The target was a cobalamin B12-binding domain-containing protein from Rhodovulum sp.

Target sequence: MGAARLQAILRELSAPWVTDAMTPADAPNVMLIVPLEEFHTLGGMSAASQLRRMGISVCLCLGQSEEEILQKVAARRFDMIAISVSCRQKLDAARRLIGEIRAAASGAVPIVIGGRVVETSDDVCALTGADHATADPREALNLCGVRAPVPAPHDRLARI

Starting binder sequence: RRFTEEELKELFQRVFEGAGNPPSEELLKQFADFLNDPPATEEDFQEVVRYIERVAERRRAAQ

Backbone model:
Amino acid sequence: MGAARLQAILRELSAPWVTDAMTPADAPNVMLIVPLEEFHTLGGMSAASQLRRMGISVCLCLGQSEEEILQKVAARRFDMIAISVSCRQKLDAARRLIGEIRAAASGAVPIVIGGRVVETSDDVCALTGADHATADPREALNLCGVRAPVPAPHDRLARI
Amino acid sequence: RRFTEEELKELFQRVFEGAGNPPSEELLKQFADFLNDPPATEEDFQEVVRYIERVAERRRAAQ
Repeated sequence: MGAARLQAILRELSAPWVTDAMTPADAPNVMLIVPLEEFHTLGGMSAASQLRRMGISVCLCLGQSEEEILQKVAARRFDMIAISVSCRQKLDAARRLIGEIRAAASGAVPIVIGGRVVETSDDVCALTGADHATADPREALNLCGVRAPVPAPHDRLARI
Repeated sequence: RRFTEEELKELFQRVFEGAGNPPSEELLKQFADFLNDPPATEEDFQEVVRYIERVAERRRAAQ
């Protein structure tokens, strides 16, 4: 069990954070869900950093359980939710999660499937119920109608 | 708050105690880049720590 040890580490390192950084109140709010895989998820972290540099509030879920994800979806409104899926074998699980997200969300939210699966599979939206399928964060934002307050200065963003 | 690679290396070594090798230097840089640019919130840092703890826990369970 790592709970007490994790709590001690967080306490030791959290002292400099007397107050959390504030995001602008009207910033677009995006959730990025990356499943638990040993360090294969770092593209999602890079994409989150790049989106944040564009003025987007990003809730990054690294390897969280379905229950943890749904608690956040119920507690916050998101302008877009992106789910990174690595392979076709995981599309059924993504479909179930998307159904749960839609049931938990307080209003309609566009849902995007990204990750390596979009490079190797057609009809990802039909198979999962996602609104869009793309690993390109710029395309995801455009398809979902999310306007970044700060333009992306680079041609290439890290793939979802 | 900004994190040095040395701080993260120490953190990861503590979390991975008994769980095999911690992340490589290249992975440490990627975590540092995420946490520092733009500077992470406390929630982001907690998410990273929780993630690496879950990886470590999975490794220990496999032993």

All structures, and every gain, loss or lack of change in binding, were computed rather than measured.

## Mutant 1

The binder mutations Q46->L, E47->L and V48->W were examined in helix 3. Predicted binding was diminished relative to the starting design, which was retained. No reliable pose emerged. Originally, Q46 lay against target L10, V48 grazed target L62, and E47 hydrogen-bonded to target Q64 and the L62 backbone. Leucine cannot form those side-chain bonds and tryptophan needs much more room, but neither effect was isolated.

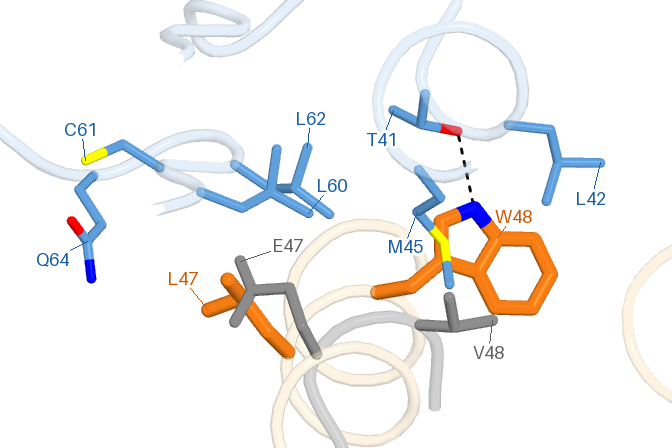
E47->L and V48->W near target M45, L62 and Q64, with old side chains gray, new ones orange and target residues blue. Throughout, dashed lines are the polar contacts of just the one model drawn; only those that persist from model to model count as bonds in the text.

## Mutant 2

When Q30->N, Y51->F and R58->E were applied, binding was predicted to weaken sharply, and they were discarded. The mutant could not be placed with confidence. Binder Q30 had touched target L42, and R58 target L36. Y51, in helix 3, had packed against target L36, F39 and L62 and hydrogen-bonded to the E37 backbone. Loss of its hydroxyl may have contributed, as may the new negative charge near an acidic target loop.

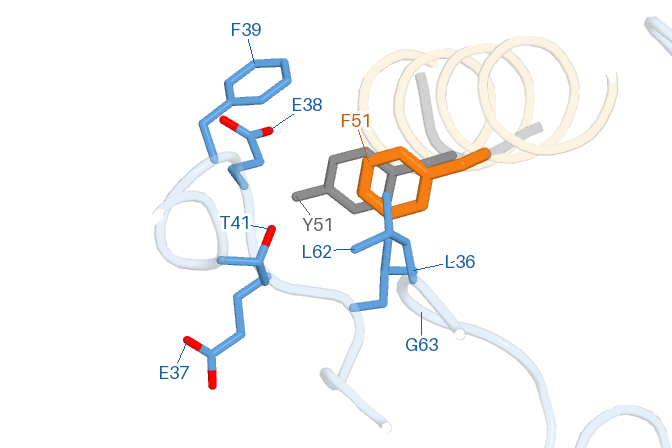
Y51->F laid onto the earlier pose, near target L36, E37, F39 and L62.

## Mutant 3

L11->I, in helix 1, gave a binder predicted to be about as tight as the best design so far, and was not kept. Isoleucine contacted target I9 and L13 just as leucine had, suggesting that this hydrophobic patch accepted either shape.

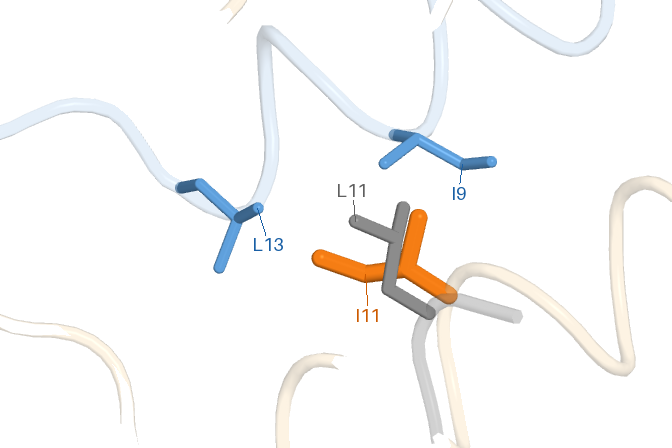
L11->I beside target I9 and L13.

## Mutant 4

After I52->F in helix 3, predicted binding deteriorated, so isoleucine stayed. Binder I52 had made no stable target contact. The phenylalanine reached target F39, as did binder R59, but binder Y51 and V55 lost their packing on it. In this background, the larger ring may have disturbed useful contacts in making its own.

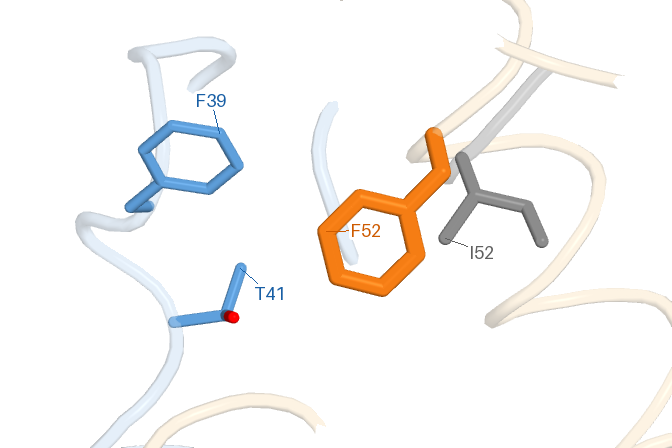
I52->F near target F39 and T41.

## Mutant 5

The calculation for E17->D, V49->M and Y51->D indicated much weaker binding, and the mutant was rejected. Its position on the target was uncertain. Binder E17, in a loop, had formed a salt bridge with target R5, and V49 had rested on target L6. Aspartate at 51 replaced an aromatic ring with a charge among hydrophobic target residues, a plausible but unseparated cause.

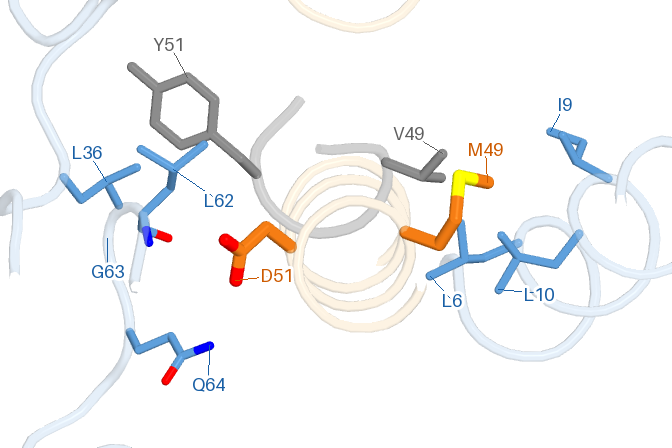
Y51->D and V49->M laid onto the earlier pose, near target L6, L10, L36 and L62.

## Mutant 6

L27->Q was examined in helix 2. It enhanced predicted binding, and this mutant became the best design so far. Glutamine packed against target F39 and L42 as leucine had, while binder Q46 lost contact with target L10. A polar tip can suit a partly exposed site, but the contacts did not explain the gain.

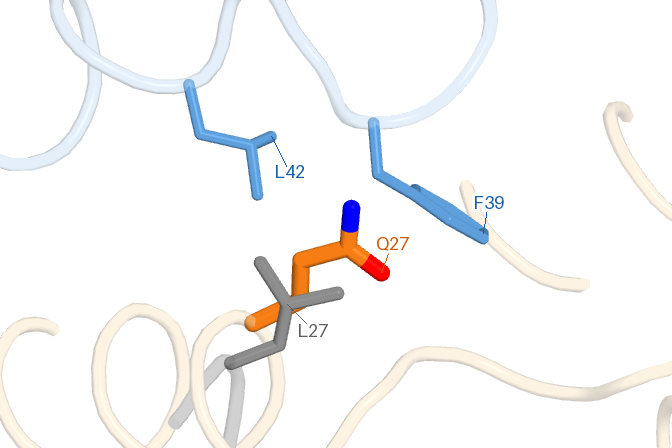
L27->Q beside target F39 and L42.

## Mutant 7

With F34->R in helix 2, binding was expected to weaken greatly, and phenylalanine was retained. No dependable complex was obtained. Binder F34 had packed against target M45 and L60. Arginine probably suited that nonpolar surface poorly, since its charged group is costly to remove from water.

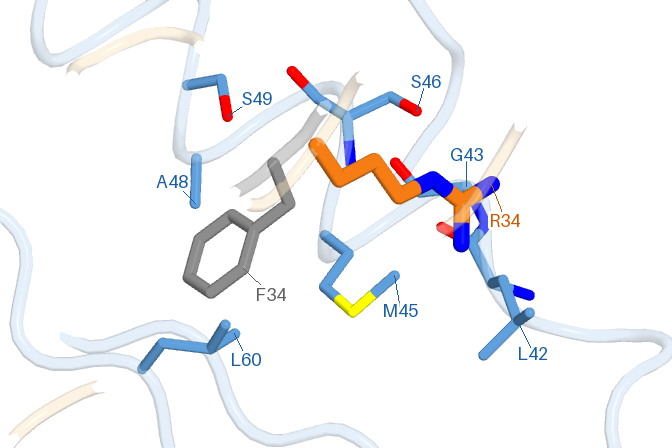
F34->R laid onto the earlier pose, near target M45, S49 and L60.

## Mutant 8

F31->I, also in helix 2, produced a binder predicted to be looser than the best design so far, and was dropped. Binder F31 had spanned target F39, L42 and M45, whereas isoleucine reached only M45. Binder Y51 also lost contact with target G63. Hydrophobicity alone appeared insufficient without the reach of the ring.

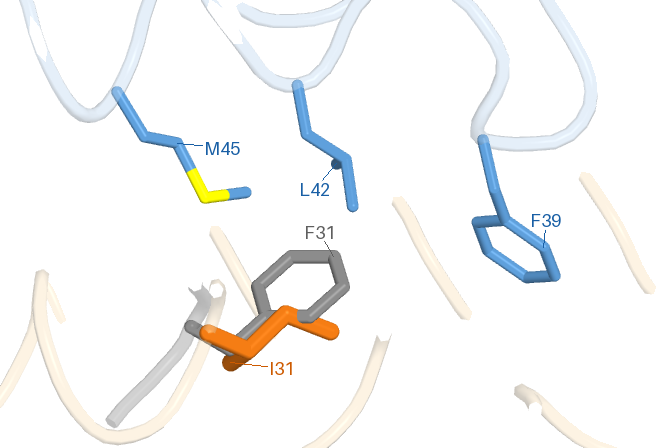
F31->I near target F39, L42 and M45.

## Mutant 9

Following E42->H, Y51->D and R54->Q in helix 3, predicted binding deteriorated severely, and none was adopted. The binding geometry was unresolved. Binder E42 had touched target W17, and R54 had paired with target E68 and hydrogen-bonded to the G63 backbone. The mutant lacked both that positive charge and the Y51 ring, so their contributions could not be distinguished.

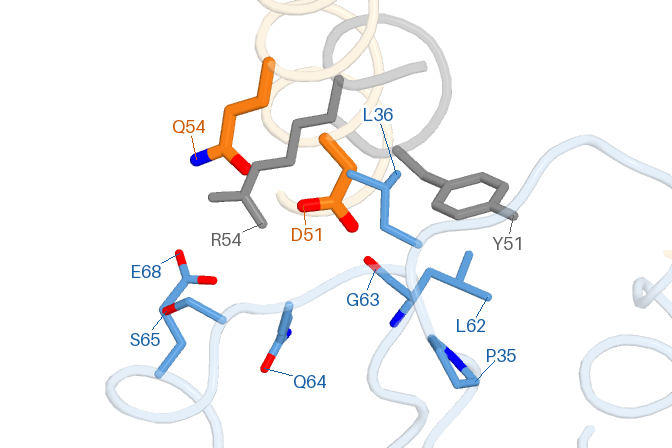
Y51->D and R54->Q laid onto the earlier pose, near target L36, L62, G63 and E68.

## Mutant 10

For R54->N alone, the computed result was weaker binding, so arginine remained. Asparagine still touched target L36 but lost the G63 backbone hydrogen bond and the E68 salt bridge. New salt bridges, from binder E43 and E47 to target K72 and from binder R50 to target E68, apparently did not compensate. The position seemed to need arginine's length and charge.

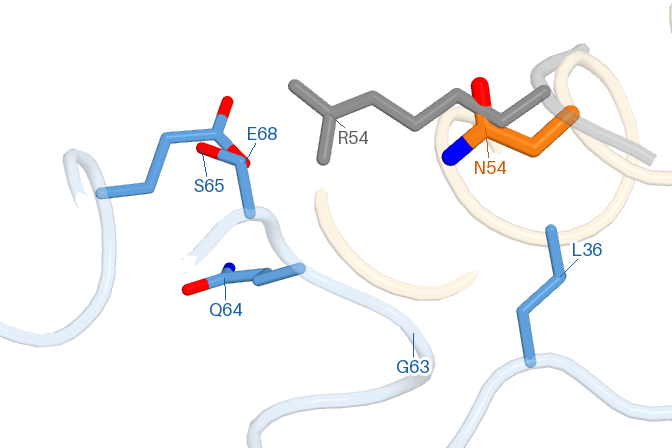
R54->N near target L36, G63 and E68.

## Mutant 11

P39->V was examined in the binder loop between helices 2 and 3. Predicted binding was enhanced, and the mutation joined L27->Q in the best design so far. Proline had made no persistent contact, whereas valine packed against target S49 and R52. This added packing plausibly outweighed losses elsewhere, including the backbone hydrogen bond from binder D37 to target R53.

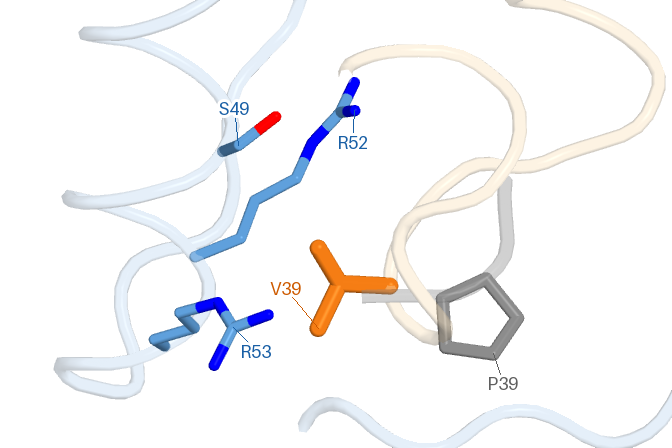
P39->V beside target S49, R52 and R53.

## Mutant 12

When E5->V was applied in helix 1, predicted binding persisted essentially unchanged, and the mutation was not kept. Neither side chain engaged the target consistently, which probably explained why removing the charge mattered little.

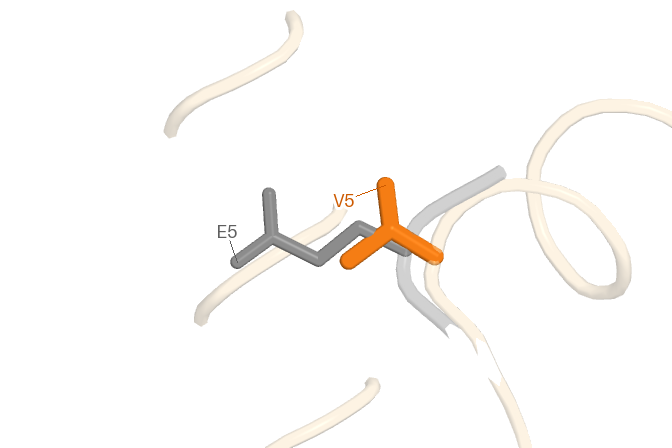
E5->V, with no target residue close enough to be drawn.

## Mutant 13

V55->I, in helix 3, yielded a binder predicted to match the best design so far, and valine was retained. Both residues packed against target E38 and F39. The extra methylene group found no new partner.

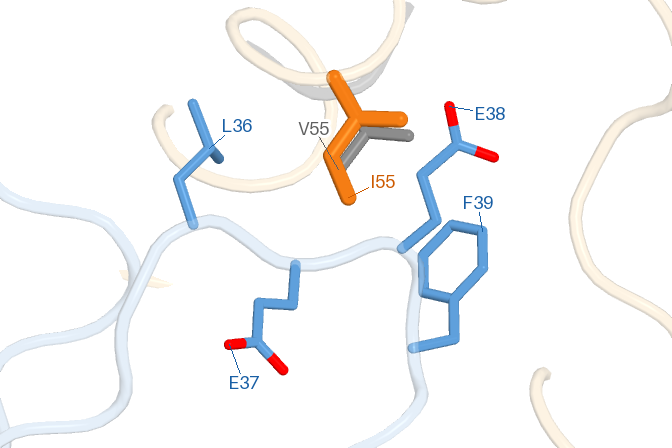
V55->I beside target E38 and F39.

## Mutant 14

After F31->Y, F45->Y and Y51->W, predicted binding fell steeply, and the mutant was set aside. Binder Y31 lost target L42. Y45, in helix 3, kept target W17 but exchanged L10 and L13 for S14. W51 spread along target P35 to E38 while losing F39 and L42. Larger or more polar rings seemed to fit these hydrophobic sites less well, although no single mutation could be blamed.

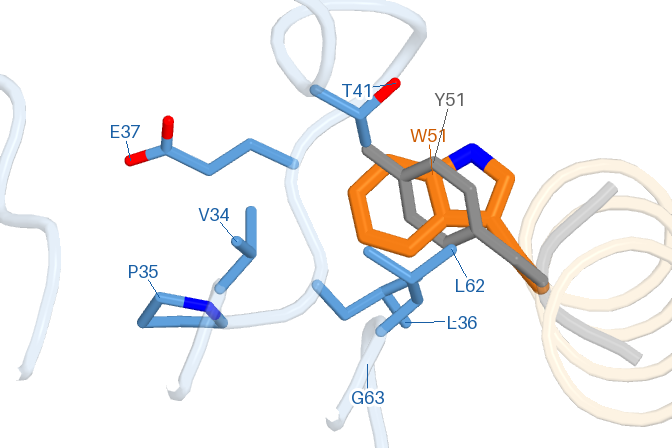
Y51->W near target P35, L36, E37, T41 and L62.

## Mutant 15

I52->F was recalculated in the background containing Q27 and V39, where it left predicted binding about level and was not adopted. Binder I52 already touched target F39, and phenylalanine did likewise. Binder E47 gained packing on target C61 and L62, while Q27 and F31 lost target L42. The contrast with mutant 4 suggested that the cost of this ring depended on its surroundings.

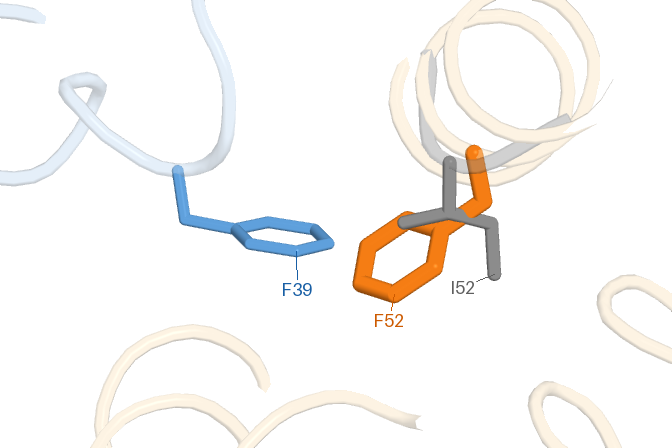
I52->F beside target F39.

## Mutant 16

R1->P, L28->T and V55->I were examined together. They enhanced predicted binding, and all were carried into the best design so far. Binder positions 1, at the N terminus, and 28, in helix 2, had no lasting target contact before or after. I55 packed on target L36 and E38, where valine had touched E38 and F39. Because V55->I alone had been neutral and contacts elsewhere were both gained and lost, the source of the improvement remained unclear.

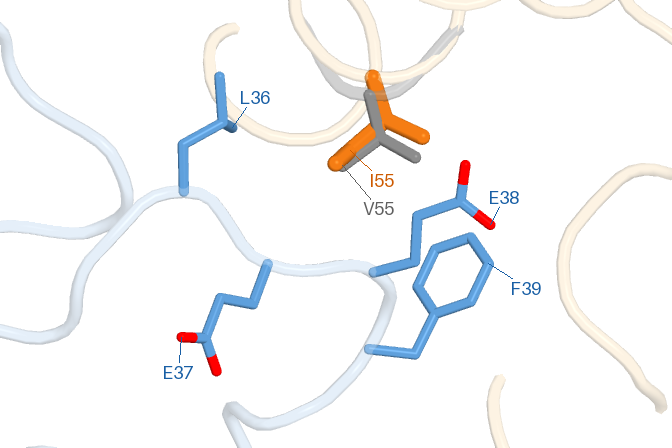
V55->I near target L36, E38 and F39.

## Mutant 17

With E53->D in helix 3, binding was expected to stay much the same, and glutamate was kept. Neither acidic residue held a stable contact with the target, so shortening the side chain presumably cost little.

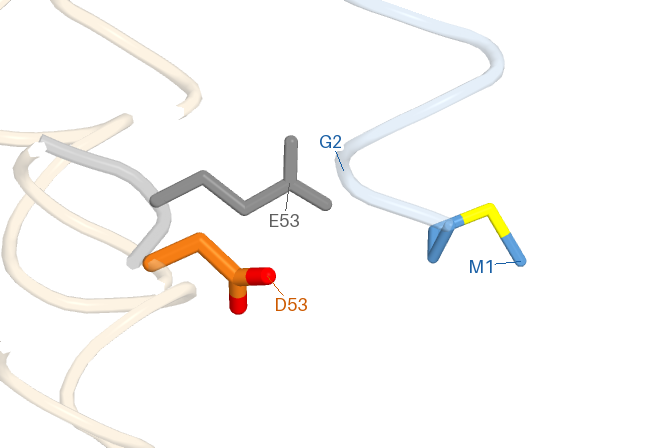
E53->D near target M1 and G2.

## Mutant 18

Q27->K, P38->I and R59->Q gave a binder predicted to be far looser than the best design so far, and were rejected. The calculation did not settle on a trustworthy pose. Binder Q27 had packed on target F39, and R59 had formed a salt bridge with target E38. Binder P38 had no steady contact at this stage but may have shaped its loop. Any of these changes could have contributed.

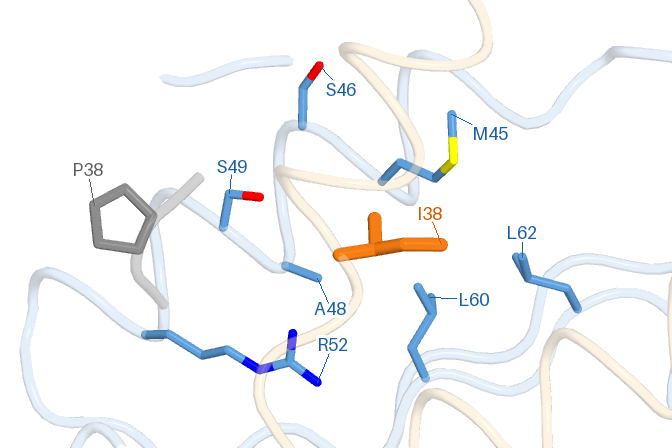
P38->I laid onto the earlier pose, near target M45, S49 and R52.

## Mutant 19

After E57->L in helix 3, predicted binding remained comparable, and the mutation was not retained. Neither residue made sustained target contact, so the added hydrophobic surface apparently went unused.

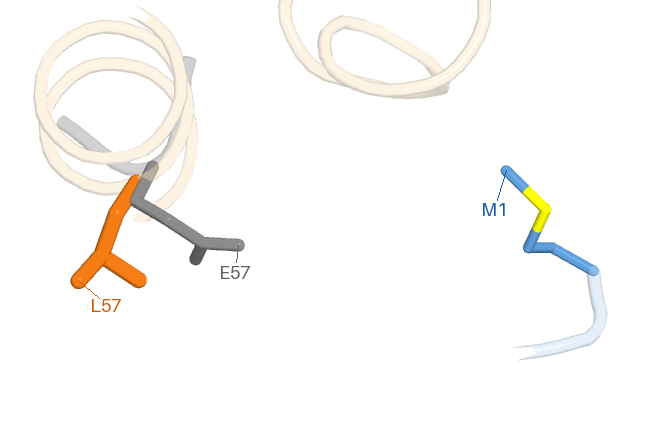
E57->L near target M1.

## Final design and target preferences

The best design overall was mutant 16, which carried R1->P, L27->Q, L28->T, P39->V and V55->I. It was predicted to bind far better than the starting design, with a confidently modelled interface.

Final binder sequence: PRFTEEELKELFQRVFEGAGNPPSEEQTKQFADFLNDPVATEEDFQEVVRYIERIAERRRAAQ

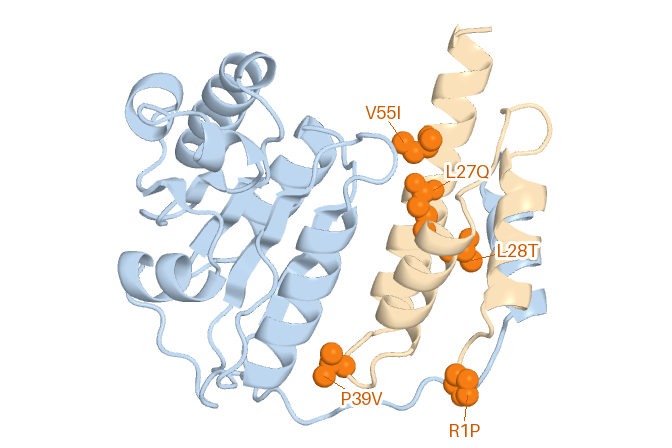
The whole final complex, with the target pale blue, the binder pale orange and side chains that differ from the start as orange spheres.

The predictions favored an aromatic center on the binder. Single mutations supported phenylalanine at 31, against target F39 and M45, and at 34, against target M45 and L60. Binder Y51 packed among target L36, F39, T41 and L62 and hydrogen-bonded to the neighboring loop backbone, while F45 covered target L10, L13 and W17. Every mutant altering Y51 or F45 fared much worse, although each carried other mutations.

Around this center, the predictions favored arginine at binder 54, reaching target G63 and E68, valine at 39 against target S49 and R52, and glutamine over leucine at 27. The final model also paired binder D37 with target R53, D44 with target R52 and R59 with target E38, and binder E47 hydrogen-bonded to target L62 and Q64. These pairings were not tested individually.

The changes to avoid, by prediction, were a charge at binder 34, a smaller side chain at 31 and a short neutral one at 54. Extra bulk at 52 offered no benefit. Conservative aliphatic exchanges at 11 and 55 were tolerated, and the mutations at 5, 53 and 57, which lacked steady target contacts, made little difference.